# Side-chain changes in a minibinder against a Methanofollis anti-sigma-factor antagonist

The target was an anti-sigma-factor antagonist from Methanofollis. Its site comprised a hydrophobic helical surface bordered by charged residues and loops. The binder was a 75-residue minibinder with three helices.

Target sequence: MEDQRVAITERPAGDTSVISIVGRLDATSSAAASLALEQSISQGKHAIILDLSDLAYTSSSGLRVFLVALKQMRKAGGEVLIARPTPHVMEVFAIAGFDRIIPIYESVDEALAAAEKA

Starting binder sequence: SVSESEIEKILEKLEKAFEAAKTPEGKEIVKAQAEEQKKVEKAEKEGKPEEARKRRRIIFALLLAVFLLAYLLNN

In silico complex, binder last:
Amino acid sequence: MEDQRVAITERPAGDTSVISIVGRLDATSSAAASLALEQSISQGKHAIILDLSDLAYTSSSGLRVFLVALKQMRKAGGEVLIARPTPHVMEVFAIAGFDRIIPIYESVDEALAAAEKA
Amino acid sequence: SVSESEIEKILEKLEKAFEAAKTPEGKEIVKAQAEEQKKVEKAEKEGKPEEARKRRRIIFALLLAVFLLAYLLNN
């Protein structure tokens, strides 16, 4: 089956991981997304950058994915940064308050630069 | 600059929203969101960006309803 509602990929960038979330986060895809993020966080990176440029949709179930990831990284002493949320995702983040507690950047390169200064 | 207490308040609000989404009323809101998301997908497939935007605004309003429900259940 080639049709998945969400695809998660990771690439290392030094002591930072860039994690791309592509597609849709809903009740059916959130568990897989959480598992992938938990596995990435367990690697002990100083920071993770969530590249959301291709995340078309997130439901309230999808918001929990971000909440859990943020709590795990904060507990480990690390940092979560967001790059390029789509307008819809940004509106959802504003309701939830994520835009006030997670740094958001217009590009992955800007987020990487910020993570290096930390 | 965001204080640790403000971060905790935001996290608590999110947890309350997740609990509200599990109530019978919350489940109906989440179901309505899923139905509207199907309309967004149809509009995108048909090349109708204005219709997709209209449906996304409805989804946004339904998300606000979940947070309102969470507030009412805890106050």

All structures and binding outcomes were computed, and none was tested by experiment. Each step was compared with the incumbent, the best design up to that point.

## 1. I7E

With I7E, predicted affinity improved over the starting design, and the change was kept. On binder helix 1, I7 had lain against target R74 and I101. Glutamate preserved the I101 contact and formed a salt bridge with R74, replacing the one from binder E4. An acid probably suited this basic edge better than a purely hydrophobic side chain.

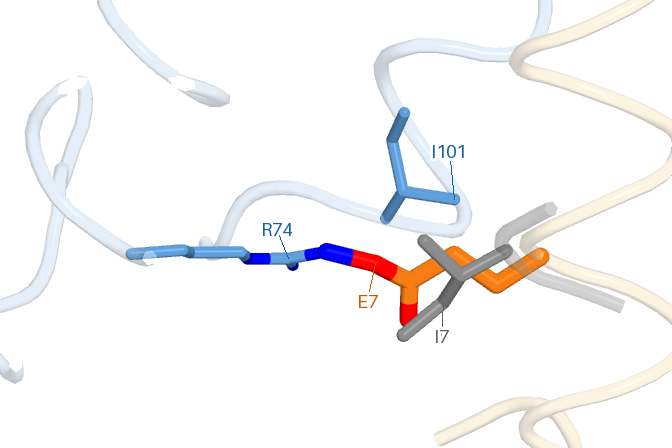
I7E beside target R74 and I101, with the old side chain gray, the new one orange and target residues blue. In every panel, a dashed line is a polar contact in that particular model; the discussion ignores those that don't recur across predictions.

## 2. E41L

The predicted affinity conferred by E41L roughly equalled that of the incumbent, which stayed in place. On binder helix 2, E41 had formed salt bridges with target R5 and R24. Leucine lost both but still rested against R24, suggesting that the charge pairs added little net benefit.

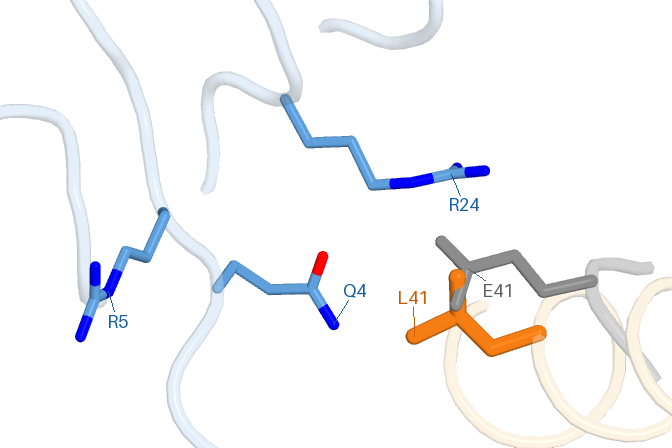
E41L with target Q4, R5 and R24.

## 3. V30L/F67K

The predicted outcome for V30L/F67K was a loss of affinity, and the pair was dropped. Binder position 30, on helix 2, only grazed the target with either residue. On helix 3, lysine exchanged the packing of F67 against target I95 and A96 for a hydrogen bond to the I95 backbone, a bond that binder K13 lost. Placing a charge on this hydrophobic patch was a plausible cause, although neither change was tested alone.

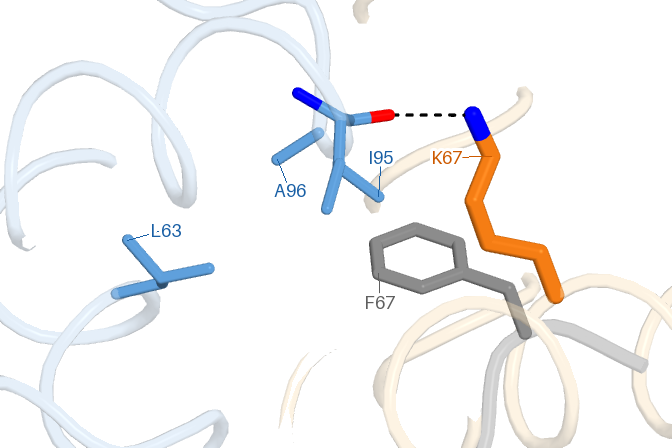
F67K with target L63, I95 and A96.

## 4. R56Q

With R56Q, modelled affinity rose above that of the incumbent, and the change was carried forward. On binder helix 3, R56 had made no stable target contact, and glutamine only brushed target H88. Binder F60 shifted from target I95 to H88 and V92, while binder L14 lost its packing against target L67. The benefit may have been indirect, since the new side chain's own contact explained little.

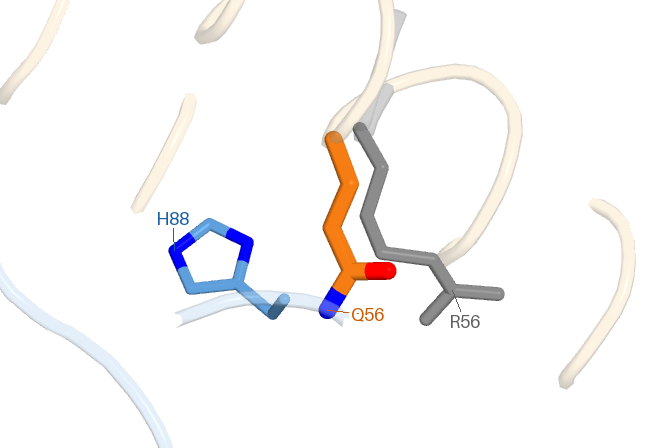
R56Q with target H88.

## 5. L63V

The computed affinity conferred by binder L63V exceeded that of the incumbent, and the change was adopted. On helix 3, leucine had contacted target V92 and I95, whereas valine packed against I95 alone. Binder F60 returned from target H88 and V92 to I95, binder L14 regained target L67, and binder Q33 gained a hydrogen bond to the backbone of target S60. The smaller side chain may have let its neighbours settle more favorably.

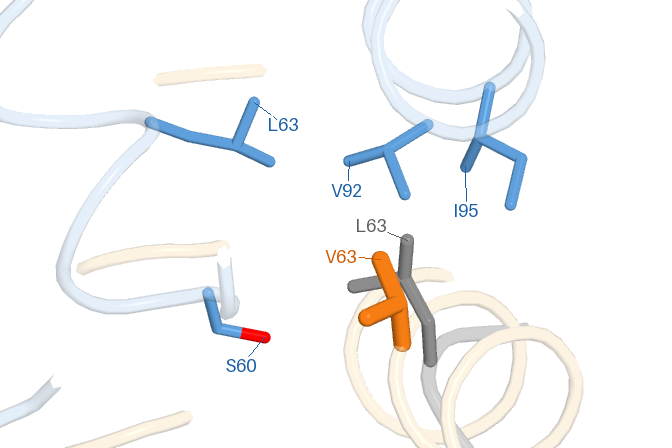
Binder L63V with target S60, L63, V92 and I95.

## 6. E41Y

For E41Y, the prediction was a loss of affinity, so glutamate stayed. Tyrosine gave up the salt bridges to target R5 and R24 and only skimmed Q4 and R24. A new bridge between binder R57 and target E91 did not make up the difference. Because leucine had been tolerated, poor packing of the bulky ring was a likelier cause than the missing charge alone.

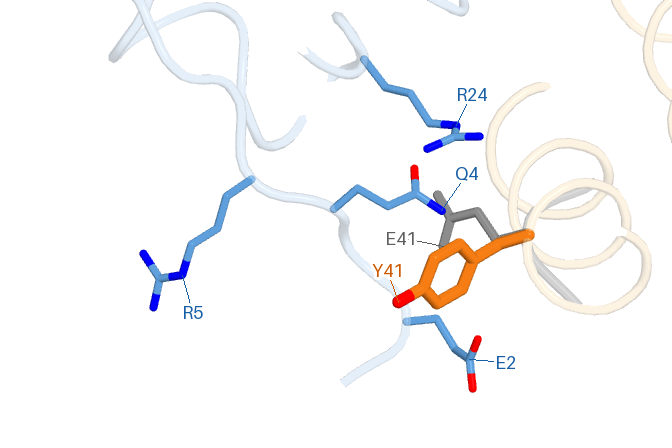
E41Y with target E2, Q4, R5 and R24.

## 7. L11I

With L11I, predicted affinity remained near that of the incumbent, and the change was not taken up at this step. On binder helix 1, leucine had lightly touched target L67, L70 and I101. Isoleucine sat more firmly against L67, without an evident advantage.

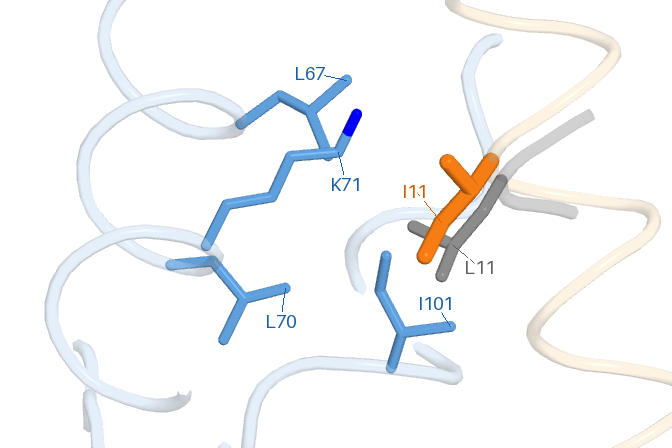
L11I with target L67, L70, K71 and I101.

## 8. L14K

The expected affinity conferred by L14K trailed far behind that of the incumbent, and the change was rejected. On binder helix 1, L14 had nestled among target L67, A96 and F98. The variant could not be placed reliably on the target, so its contacts were unknown. The cost of burying a charge in this nonpolar patch probably disrupted the interface.

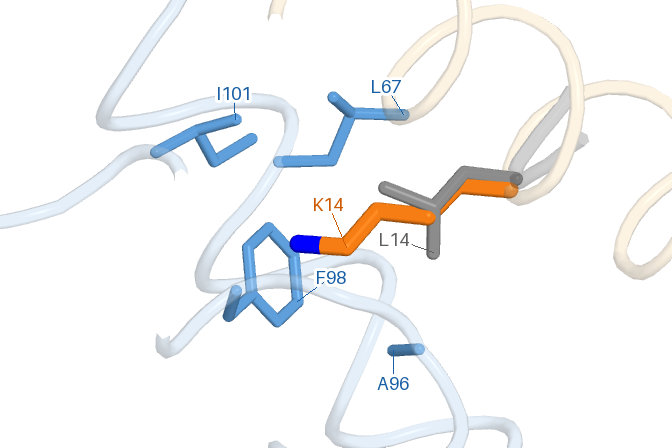
L14K laid onto the earlier design's pose, with target L67, A96, F98 and I101.

## 9. F18G

The predicted outcome for F18G was a large loss of affinity, and phenylalanine was retained. Its ring had extended from binder helix 1 across target L63, R64 and L67, whereas glycine made no lasting contact. The lost packing likely explained the result, perhaps compounded by the tendency of glycine to destabilize helices.

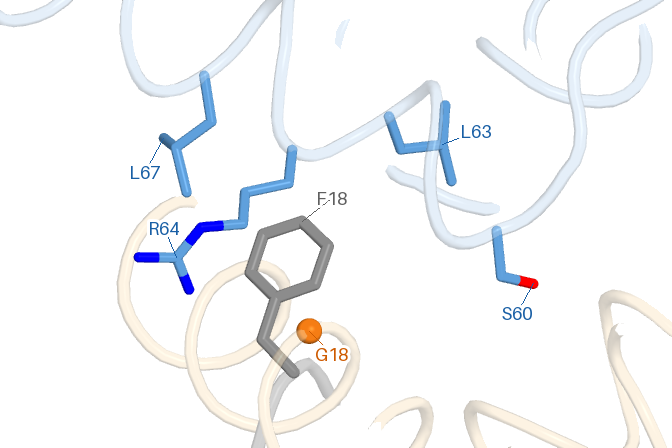
F18G with target S60, L63, R64 and L67.

## 10. K13A/I59Y

With K13A/I59Y, modelled affinity diminished versus the incumbent, and neither change was kept. On binder helix 1, alanine removed the hydrogen bond from K13 to the backbone of target I95. On helix 3, tyrosine maintained the contact of I59 with target Y57, reached H88 and hydrogen-bonded to the T58 backbone. Binder F67 meanwhile lost contact with target L63. The decline could not be assigned to either change.

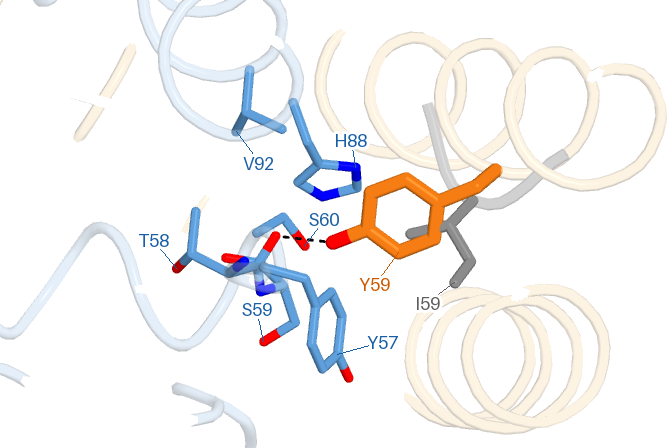
I59Y with target residues including Y57, T58 and H88.

## 11. F67L

The predicted affinity conferred by F67L fell far below that of the incumbent, which was retained. Binder F67 had spanned target L63, I95 and A96, but leucine reached only I95. Binder F18 also lost its packing against target L63 and L67, and binder K13 lost its hydrogen bond. Hydrophobicity alone seemed insufficient without the breadth of the ring.

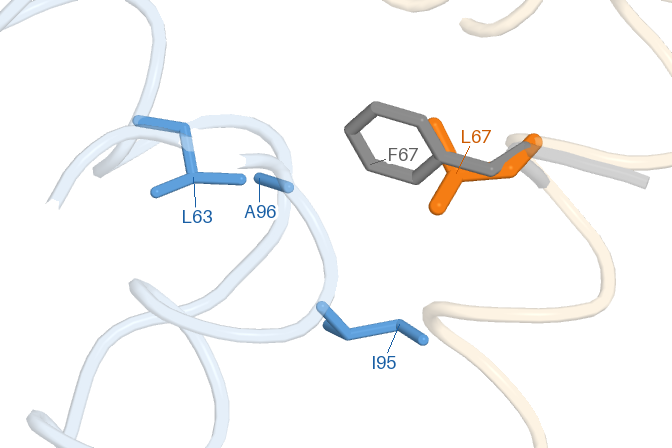
F67L with target L63, I95 and A96.

## 12. E7A

For E7A, the computed outcome was a loss of affinity, so glutamate remained. Alanine could not form the salt bridge with target R74 and scarcely reached R74 or I101. Together with step 1, this suggested that the position benefited from both length and negative charge.

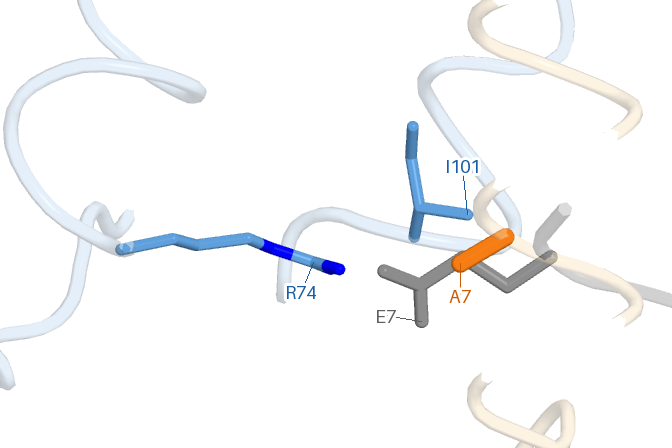
E7A with target R74 and I101.

## 13. F60L

With F60L, predicted affinity improved, and the variant became the incumbent. On binder helix 3, phenylalanine had lain against target E91 and I95. Leucine held both and added H88 and V92. It apparently fitted the whole patch, which the rigid ring had covered only in part.

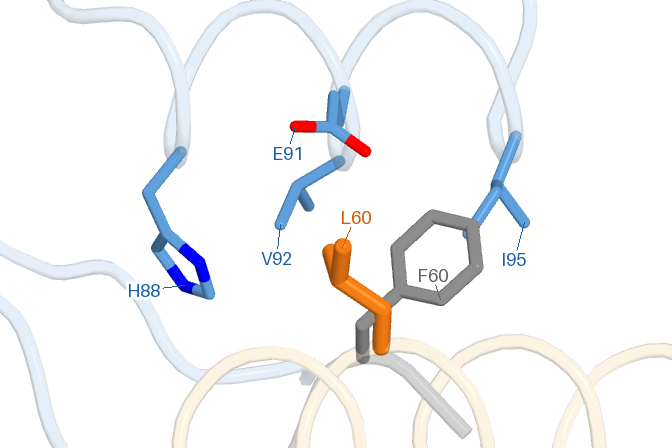
F60L with target H88, E91, V92 and I95.

## 14. Q33E

The modelled affinity conferred by Q33E about matched that of the incumbent, so glutamine stayed. From binder helix 2, both residues hydrogen-bonded to the backbone and side chain of target S60, and glutamate added some packing there. The shared ability to accept hydrogen bonds probably mattered more than charge.

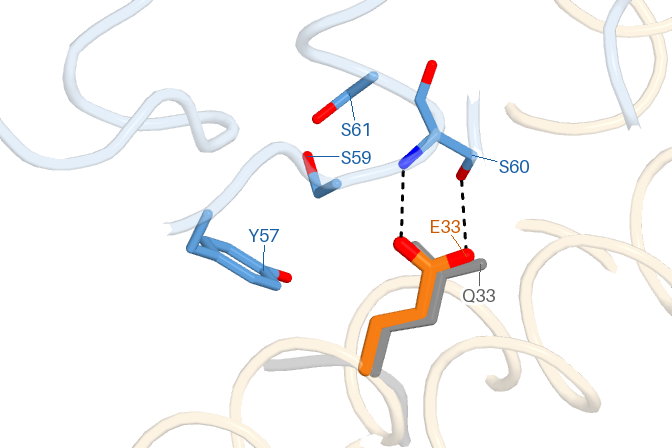
Q33E with target Y57, S59, S60 and S61.

## 15. F67L

For F67L, now in the design carrying F60L, the predicted outcome was a loss of affinity, and the change was discarded. Leucine again held target I95 but lost L63 and A96, while binder K13 and V63 lost their contacts with target I95. The penalty was smaller than in step 11 but pointed to the same preference for a ring.

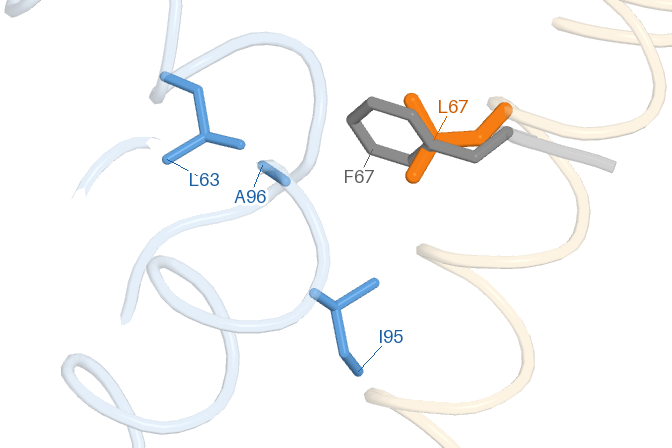
F67L with target L63, I95 and A96.

## 16. L11I/A34D

With L11I/A34D, expected affinity improved over the incumbent, and both changes were kept. Isoleucine again firmed up a light contact with target L67. On binder helix 2, A34 had only grazed target Y57. Aspartate lay against target D26 and hydrogen-bonded to the A27 backbone and to Y57, with a further backbone hydrogen bond to Y57. Binder Q33 also gained a backbone hydrogen bond to target Y57, although binder K13 lost its bond and F67 lost target L63.

Since L11I alone had been neutral in an earlier design, this polar network on the target loops was the likelier source of the gain, but A34D was never tested alone.

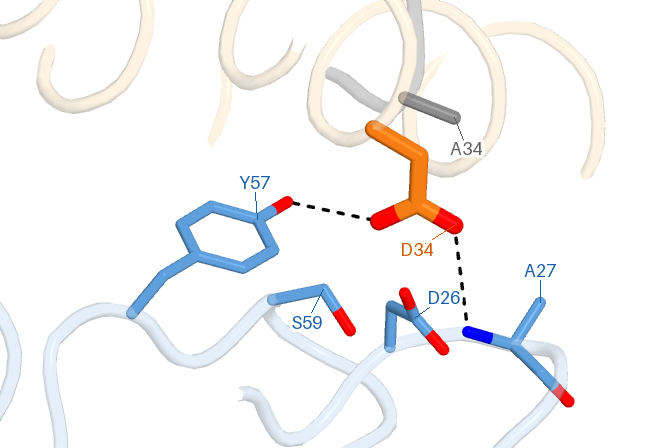
A34D with target D26, A27, Y57 and S59.

## 17. I11V

The predicted affinity conferred by I11V was about equal to that of the incumbent, and isoleucine stayed. Both residues rested against target L67. Binder K13 regained its bond to target I95 and binder L14 its contact with L67, without a net benefit.

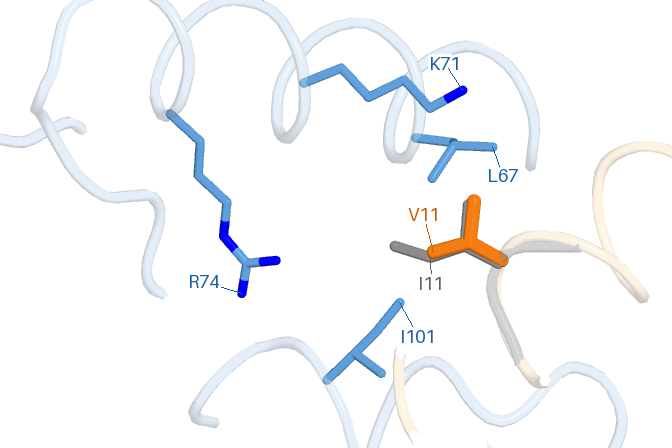
I11V with target L67, K71, R74 and I101.

## Final design and target preferences

The best design came from step 16 and carried I7E/L11I/A34D/R56Q/F60L/L63V. Its interface was modelled with confidence, and its predicted affinity far exceeded that of the start.

Final binder sequence: SVSESEEEKIIEKLEKAFEAAKTPEGKEIVKAQDEEQKKVEKAEKEGKPEEARKRQRIILALVLAVFLLAYLLNN

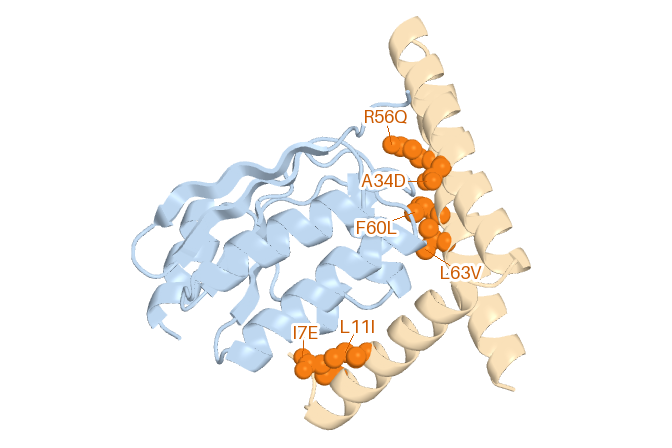
The final complex, with the target pale blue, the binder pale orange and side chains that differ from the start as orange spheres.

The predictions favored a hydrophobic center, with binder L14 against target A96 and F98, binder F18 across target L63, R64 and L67, and binder F67 over target I95 and A96. Beside these, the smaller binder residues L60 and V63 suited the surface around target V92 and I95. Leucine, isoleucine and valine all served at binder position 11.

At the margins, the predictions favored binder E7 opposite target R74, glutamine over arginine at binder position 56, and probably hydrogen-bond acceptors at binder positions 33 and 34, facing target S60, A27 and Y57. They argued against placing lysine in the hydrophobic center, shrinking binder F18, F67 or E7, and introducing tyrosine at binder position 41.